Designing a helical minibinder against a Prevent-host-death protein

The site on this Prevent-host-death protein from Bacteroidota posed a problem of mixed chemistry. Hydrophobic side chains ran along two helices among glutamates and lysines, and the connecting loop offered backbone hydrogen-bonding groups. A binder had to cover the greasy surface without burying polar groups unpaired. All structures and binding effects described here were computed, and none was measured at the bench.

Target sequence: MNLQYITDAKGHKSAVQLPLKDWEQIQKDLSELERLRNKKLFMTELAEAVEEMKLIKEGKKQARNAEDFLNEL

Starting binder: DEIRRVVEFAYSEEGIKELERIRDLAVEVVLNKSEKAREELLEKARELKGSPYAEVIARGVFRAGYRRALALQ

Computed backbone of the complex, before any changes:
Amino acid sequence: MNLQYITDAKGHKSAVQLPLKDWEQIQKDLSELERLRNKKLFMTELAEAVEEMKLIKEGKKQARNAEDFLNEL
Amino acid sequence: DEIRRVVEFAYSEEGIKELERIRDLAVEVVLNKSEKAREELLEKARELKGSPYAEVIARGVFRAGYRRALALQ
């Protein structure tokens, strides 16, 4: 990706110009990263819930009603 | 085995879609204070009443949505 830089009065790079196509690809890549993070969080919480379920079956933890949990929010 | 059945559904294509809906509803409740999303979540929680293993899974997926909503703020 080729960038054109915009320099401030002190000679420091302060901005870039890039083709619209490249900006659109960056936005697409950021959206994909966010999707993957959301999926990872989802799968992690699901796996933790499965482990909690085993503890409840073994009598080591008490199940909590889902409706009561939601009403606390 | 009830645990096995619940886990098999949760990781199935159909189960994942249902659980992703719960996650997305949780995001809507937290970010947008959506009464419609809250009412749908409460209806789902009532359908799970008496199914403690399914309730644990739903709660874990709700936590994923809650944590995602916090990251978006």
């Amino acid at each position: 990706m080729n960038l054109q830089y915009i320099t401030d009065a002190k000679g420091h790079k302060s901005a870039v110009q890039l083709p619209l196509k490249d900006w659109e690809q960056i936005q697409k890549d950021l959206s994909e990263l966010e999707r993957l993070r959301n999926k990872k969080l989802f799968m992690t919480e699901l796996a933790e819930a499965v482990e909690e379920m085993k503890l409840i079956k073994e009598g080591k933890k008490q199940a909590r009603n889902a409706e009561d949990f939601l009403n606390e929010l | 085995d009830e645990i096995r059945r619940v886990v098999e559904f949760a990781y199935s294509e159909e189960g994942i879609k249902e659980l992703e809906r719960i996650r997305d509803l949780a995001v809507e409740v937290v970010l947008n204070k959506s009464e419609k999303a809250r009412e749908e979540l409460l209806e789902k929680a009532r359908e799970l009443k008496g199914s403690p293993y399914a309730e644990v899974i739903a709660r874990g997926v709700f936590r994923a949505g809650y944590r995602r909503a916090l990251a978006l703020q």

The 73-residue binder had four helices. Its first and fourth covered target L46, V50 and M53, its second gathered around target F42, and its third met target E67 and L70. Each candidate was compared with the template, meaning the best design up to that point. Residues belong to the binder unless marked as the target's.

The first candidate carried E55L and I57E, and its predicted affinity fell sharply. E55 had hydrogen-bonded to the backbone of target A66, while I57 had nestled against target L46, A49 and V50. The new complex could not be modelled reliably, but a carboxylate in that hydrophobic patch and a leucine unable to make the side-chain hydrogen bond were both plausible costs.

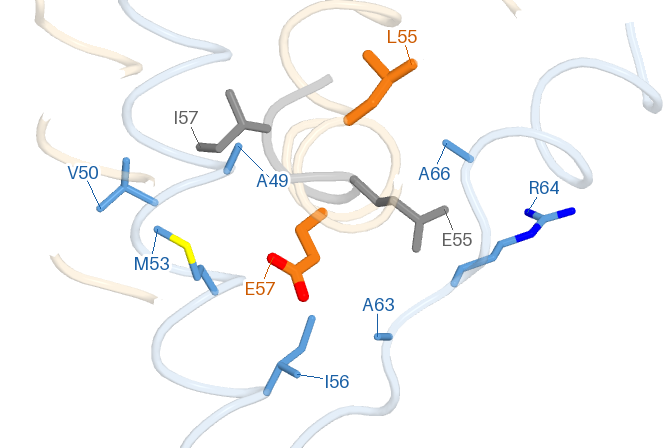
I57E and E55L, laid onto the earlier pose near target A49, V50 and A66, with old side chains gray, new ones orange and target residues blue. Dashes in these pictures mark polar contacts in a single prediction; some don't hold up in repeat predictions, and the text doesn't count them.

With Y11L, A45L, Y53S and R59L, modelled binding was impaired. The tyrosines had covered target M43, L46, M53 and K57, A45 had sat against target A66 and E67, and R59 had paired with target E52. The binder's placement was again uncertain, so lost coverage, crowding and a broken salt bridge remained conjectures.

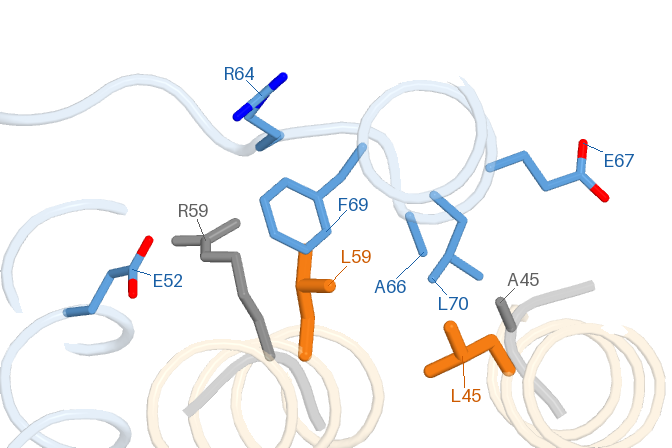
R59L and A45L near target E52, A66 and E67.

I16V with R23L came out behind the template in the prediction. Both original residues had leaned on target F42 from helix 2. The shorter valine only grazed the ring, L23 made no lasting contact, and E20 also slipped off it, suggesting that this aromatic needed to stay covered.

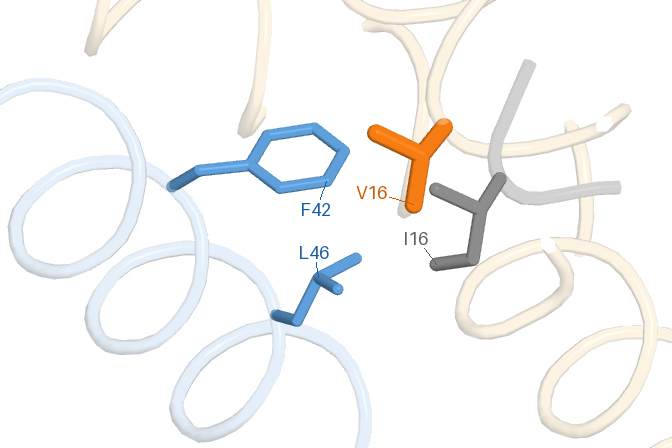
I16V beside target F42 and L46.

The binder bearing L42D and A64M was predicted to engage the target less tightly than the template. M64 reached target F42 and E45, but D42 nearly let go of target L70, and the hydrogen bond from E55 to target A66 disappeared. Putting a charge beside a leucine, near acidic target E67, may have outweighed anything the methionine offered.

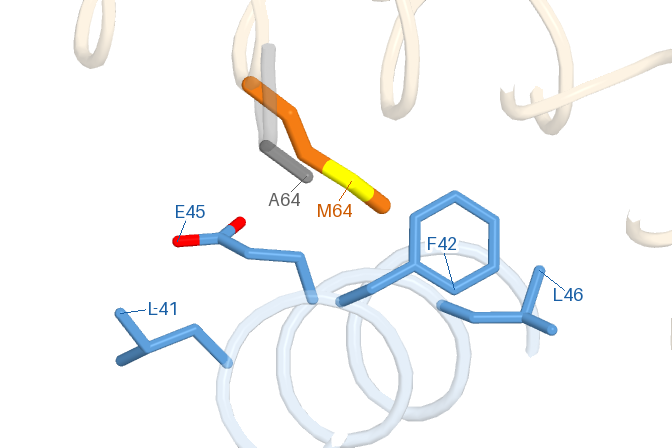
A64M among target L41, F42 and E45.

Predicted affinity went up with I3L and I22A, and this candidate became the template. L3 lay against target M53 and K57 just as isoleucine had, and position 22 had no persistent target contact in either form. Elsewhere some packing was lost, so the contacts did not explain the gain.

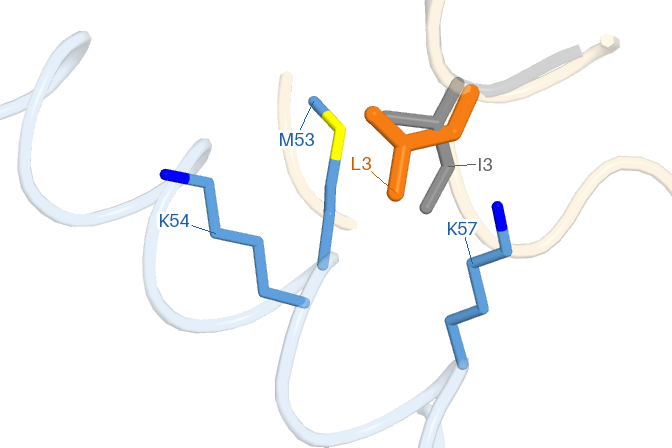
I3L beside target M53, K54 and K57.

E43R and I57L improved computed binding, and both were carried forward. Position 43, on helix 3, stayed clear of the target. L57 kept target M53 but gave up target L46, while I16 shifted from target F42 to M43, L42 gained target E67, and V56 gained target I56. The differently branched side chain may have let the helices settle better, although neither replacement was tested alone.

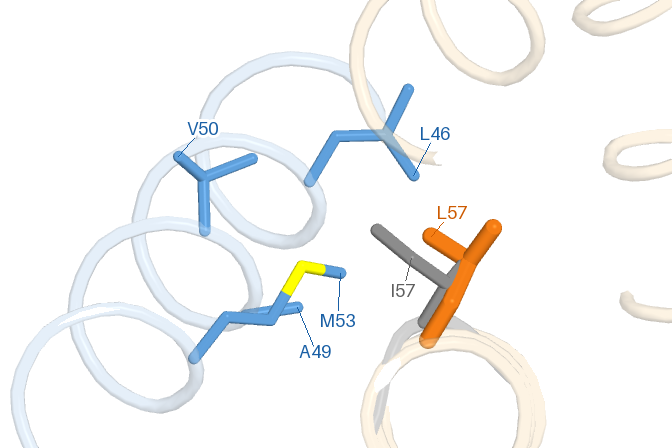
I57L facing target L46, A49, V50 and M53.

A26T, P52I, E55N and R59Y together were predicted to come out ahead, giving a new template. I52 packed against target I56 and A63, where proline had merely brushed the latter. N55 kept the backbone hydrogen bond to target A66 and added one to target R64, as suits an amide that can both donate and accept. Y59 preserved the arginine's packing on target R64, A66 and F69 without setting two positive charges side by side, and R63 took over the salt bridge to target E52. T26 only skimmed target L73. A better fit to the loop seemed the likeliest source of the joint gain.

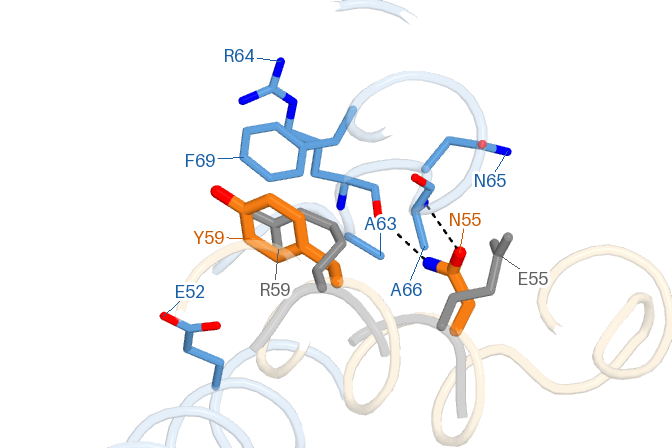
R59Y and E55N near target R64, A66 and F69.

With L19F and E20K, the binder was expected to hold less tightly than the template. Both positions still touched target F42, but the salt bridge from E20 to target K39 was gone. Lysine near lysine probably introduced repulsion, though the bulkier F19 could also have contributed.

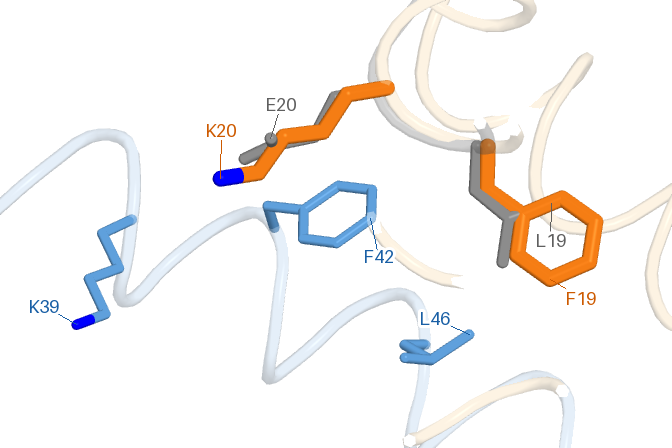
L19F and E20K around target K39 and F42.

For A10M with E20Y, predicted affinity stayed about the same, and the template was retained. M10 extended to target L46 and V50, and Y20 traded the salt bridge for packing across target F42 and M43. Meanwhile Y11 lost target M43 and V50, so the new contacts apparently did little more than offset the old.

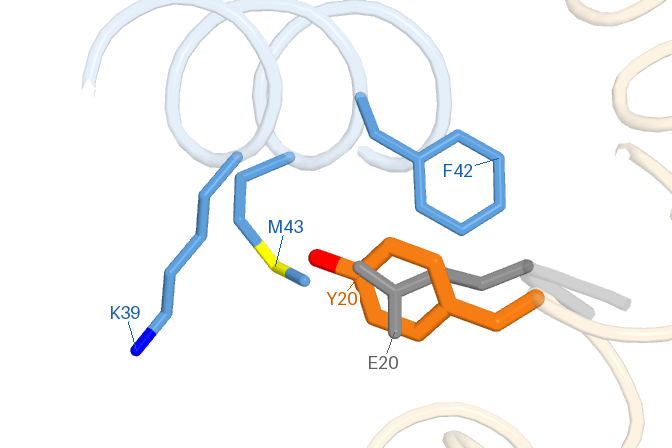
E20Y beside target K39, F42 and M43.

V6A and Y53F left modelled binding essentially unchanged and were not adopted. A6 still reached target M53, and F53 covered target M53 and K57 as tyrosine had. The hydroxyl therefore seemed to add little to the ring's packing.

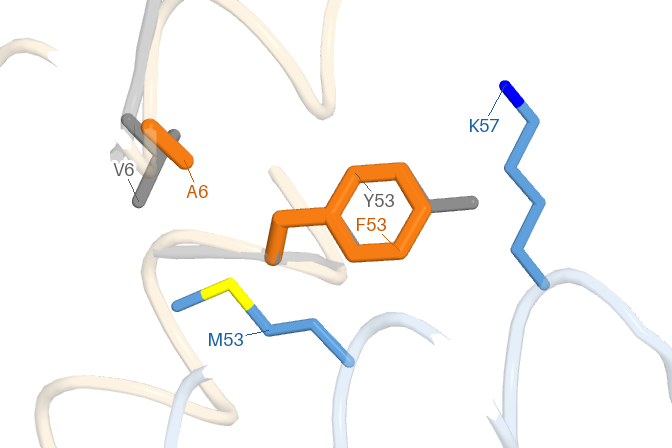
Y53F and V6A beside target M53 and K57.

The candidate combining L41E, R46L, L57M and R63K fell far behind the template in the prediction. On helix 3, E41 abandoned target L70, L46 exchanged a salt bridge to target E67 for nonpolar contacts, and R38 lost its backbone hydrogen bond to target L70. K63 paired with target E45 in place of E48 and E52. Wider packing by M57 and a new bridge from R43 to target E67 evidently could not compensate.

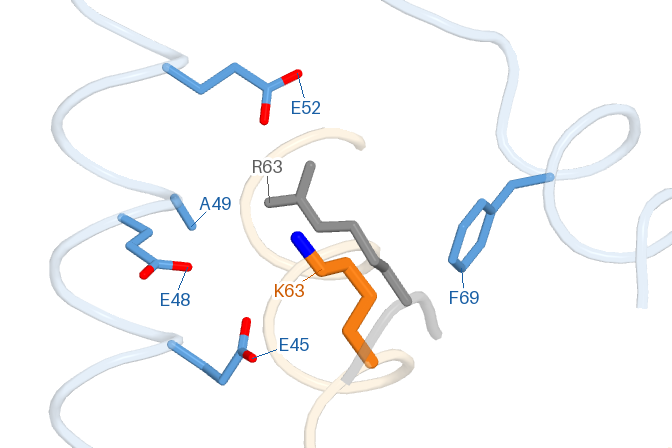
R63K among target E45, E48, E52 and F69.

The binder bearing F62A and Y66D was computed to engage about as tightly as the template, which stayed in place. Despite the removal of two rings, A62 still met target F69 and L70, losing only target A66, and D66 still met target F69 and L73. Aromatic bulk appeared dispensable on this stretch of helix 4.

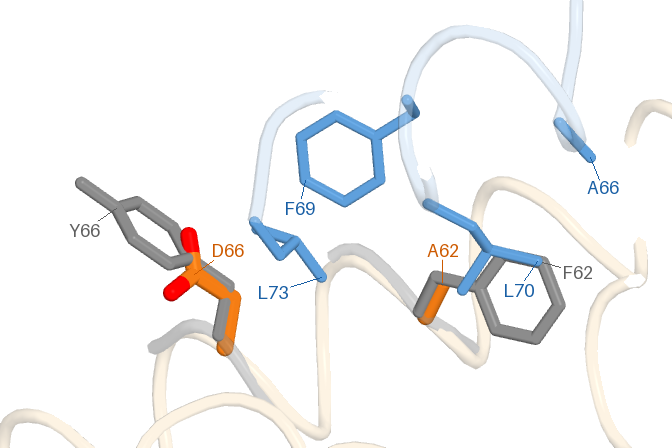
F62A and Y66D near target F69, L70 and L73.

Predicted affinity went down with L42K, I52E, L57I and Y59R. K42 kept target L70 but left target E67, E52 lost target I56, and I57 regained target L46. R59 brought a positive charge back beside target R64, whose backbone no longer bonded to N55. Undoing the fit at the loop was a reasonable explanation, though no single replacement could be blamed.

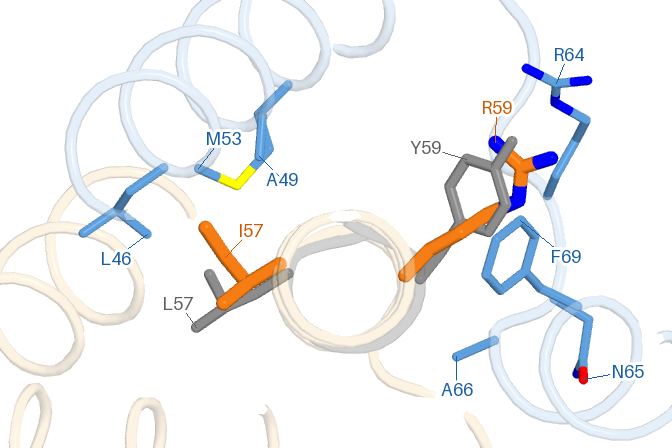
Y59R and L57I with target L46, M53, R64 and F69.

With R46F and L57M, computed binding was much the same, and neither was kept. F46 lost the salt bridge to target E67 and found no other partner, while M57 touched target A49 as well as M53. Since this was tolerated, the earlier large drop involving these positions more likely arose from L41E or R63K.

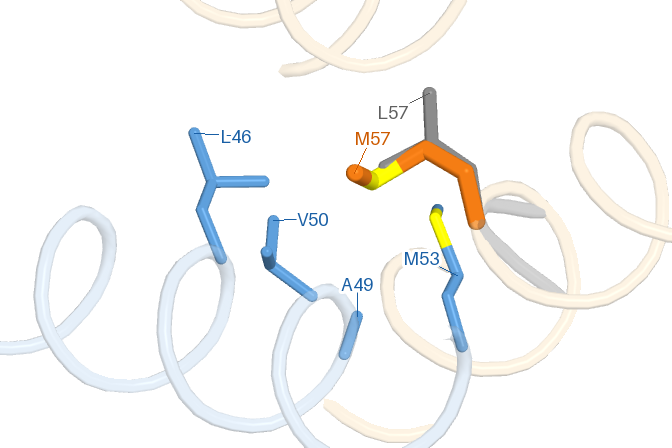
L57M facing target A49 and M53.

E20K, V56P, L57I and R68E were predicted to leave the binder behind the template. K20 again forfeited the bridge to target K39, and E68 lost the arginine's hydrogen bond to target N38. I57 added target L46, but P56 kept only target M53, releasing target E52 and I56. Proline, lacking a backbone amide hydrogen, may also have disturbed helix 4.

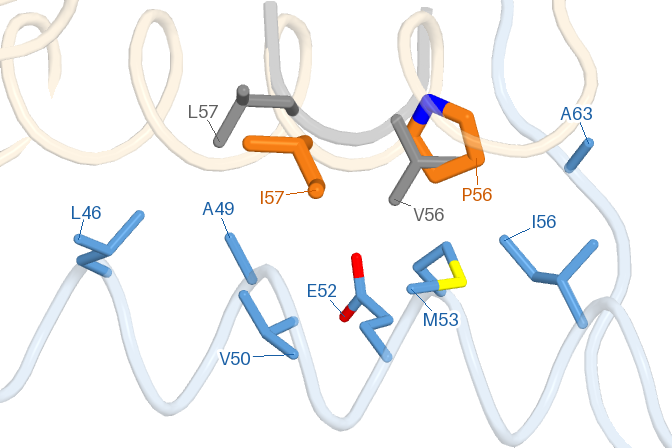
V56P and L57I near target L46, E52, M53 and I56.

Carrying Y11L and L41I, the binder was expected to hold about as tightly as the template, and did not displace it. I41 preserved the contact with target L70, consistent with a preference for nonpolar character there. L11 lost target V50 and scarcely reached target M43, perhaps balanced by new packing of L19 on target L46 and V61 on target F42.

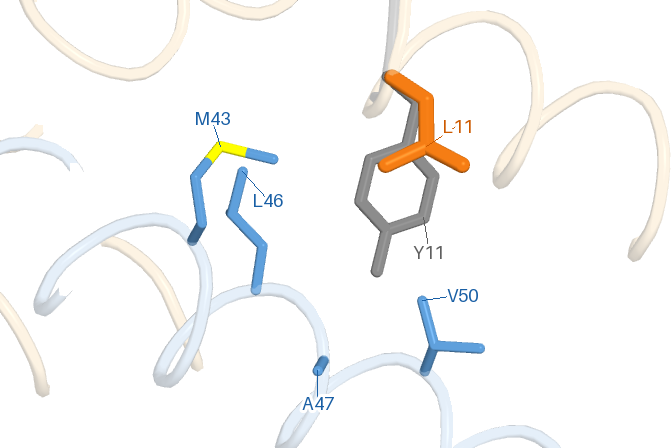
Y11L near target M43, L46 and V50.

The best design was thus the seventh candidate, which had accumulated I3L, I22A, A26T, E43R, P52I, E55N, I57L and R59Y. It was predicted to bind far better than the starting design, and its interface was modelled with confidence.

Final binder: DELRRVVEFAYSEEGIKELERARDLTVEVVLNKSEKAREELLRKARELKGSIYANVLAYGVFRAGYRRALALQ

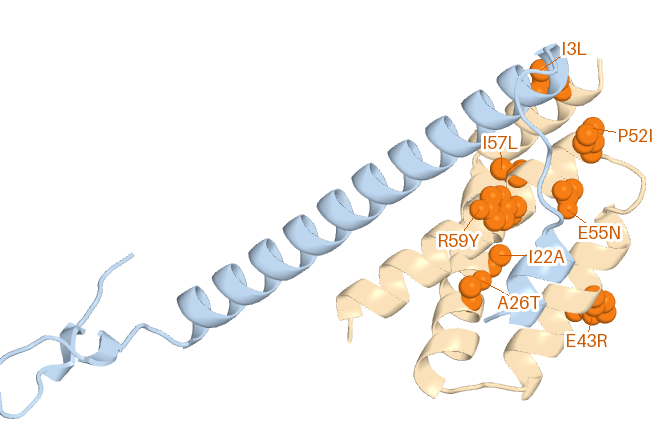
The whole final complex, with the target pale blue, the binder pale orange and side chains that differ from the start as orange spheres.

Overall, the predictions favored nonpolar cover on the target helices: L3, V56, L57 and a ring at position 53 around target M53, helix 2 packed over target F42 and M43, and aliphatic residues at 41 and 42 against target L70. At the loop they favored hydrophobic I52, an amide at 55 to bond with the backbone, and an uncharged aromatic at 59. Complementary charges lined the edges, with E20 facing target K39, and R63 and R67 facing target E45, E48 and E52.

Because replacements came in groups, these individual preferences remained inferences. Positions 6, 11, 46, 62 and 66 appeared to allow some latitude. Designs predicted to bind less well included those with acids at the packing positions 41, 42, 52 or 57, proline at 56, reduced cover of target F42, or a positive charge beside target K39 or R64.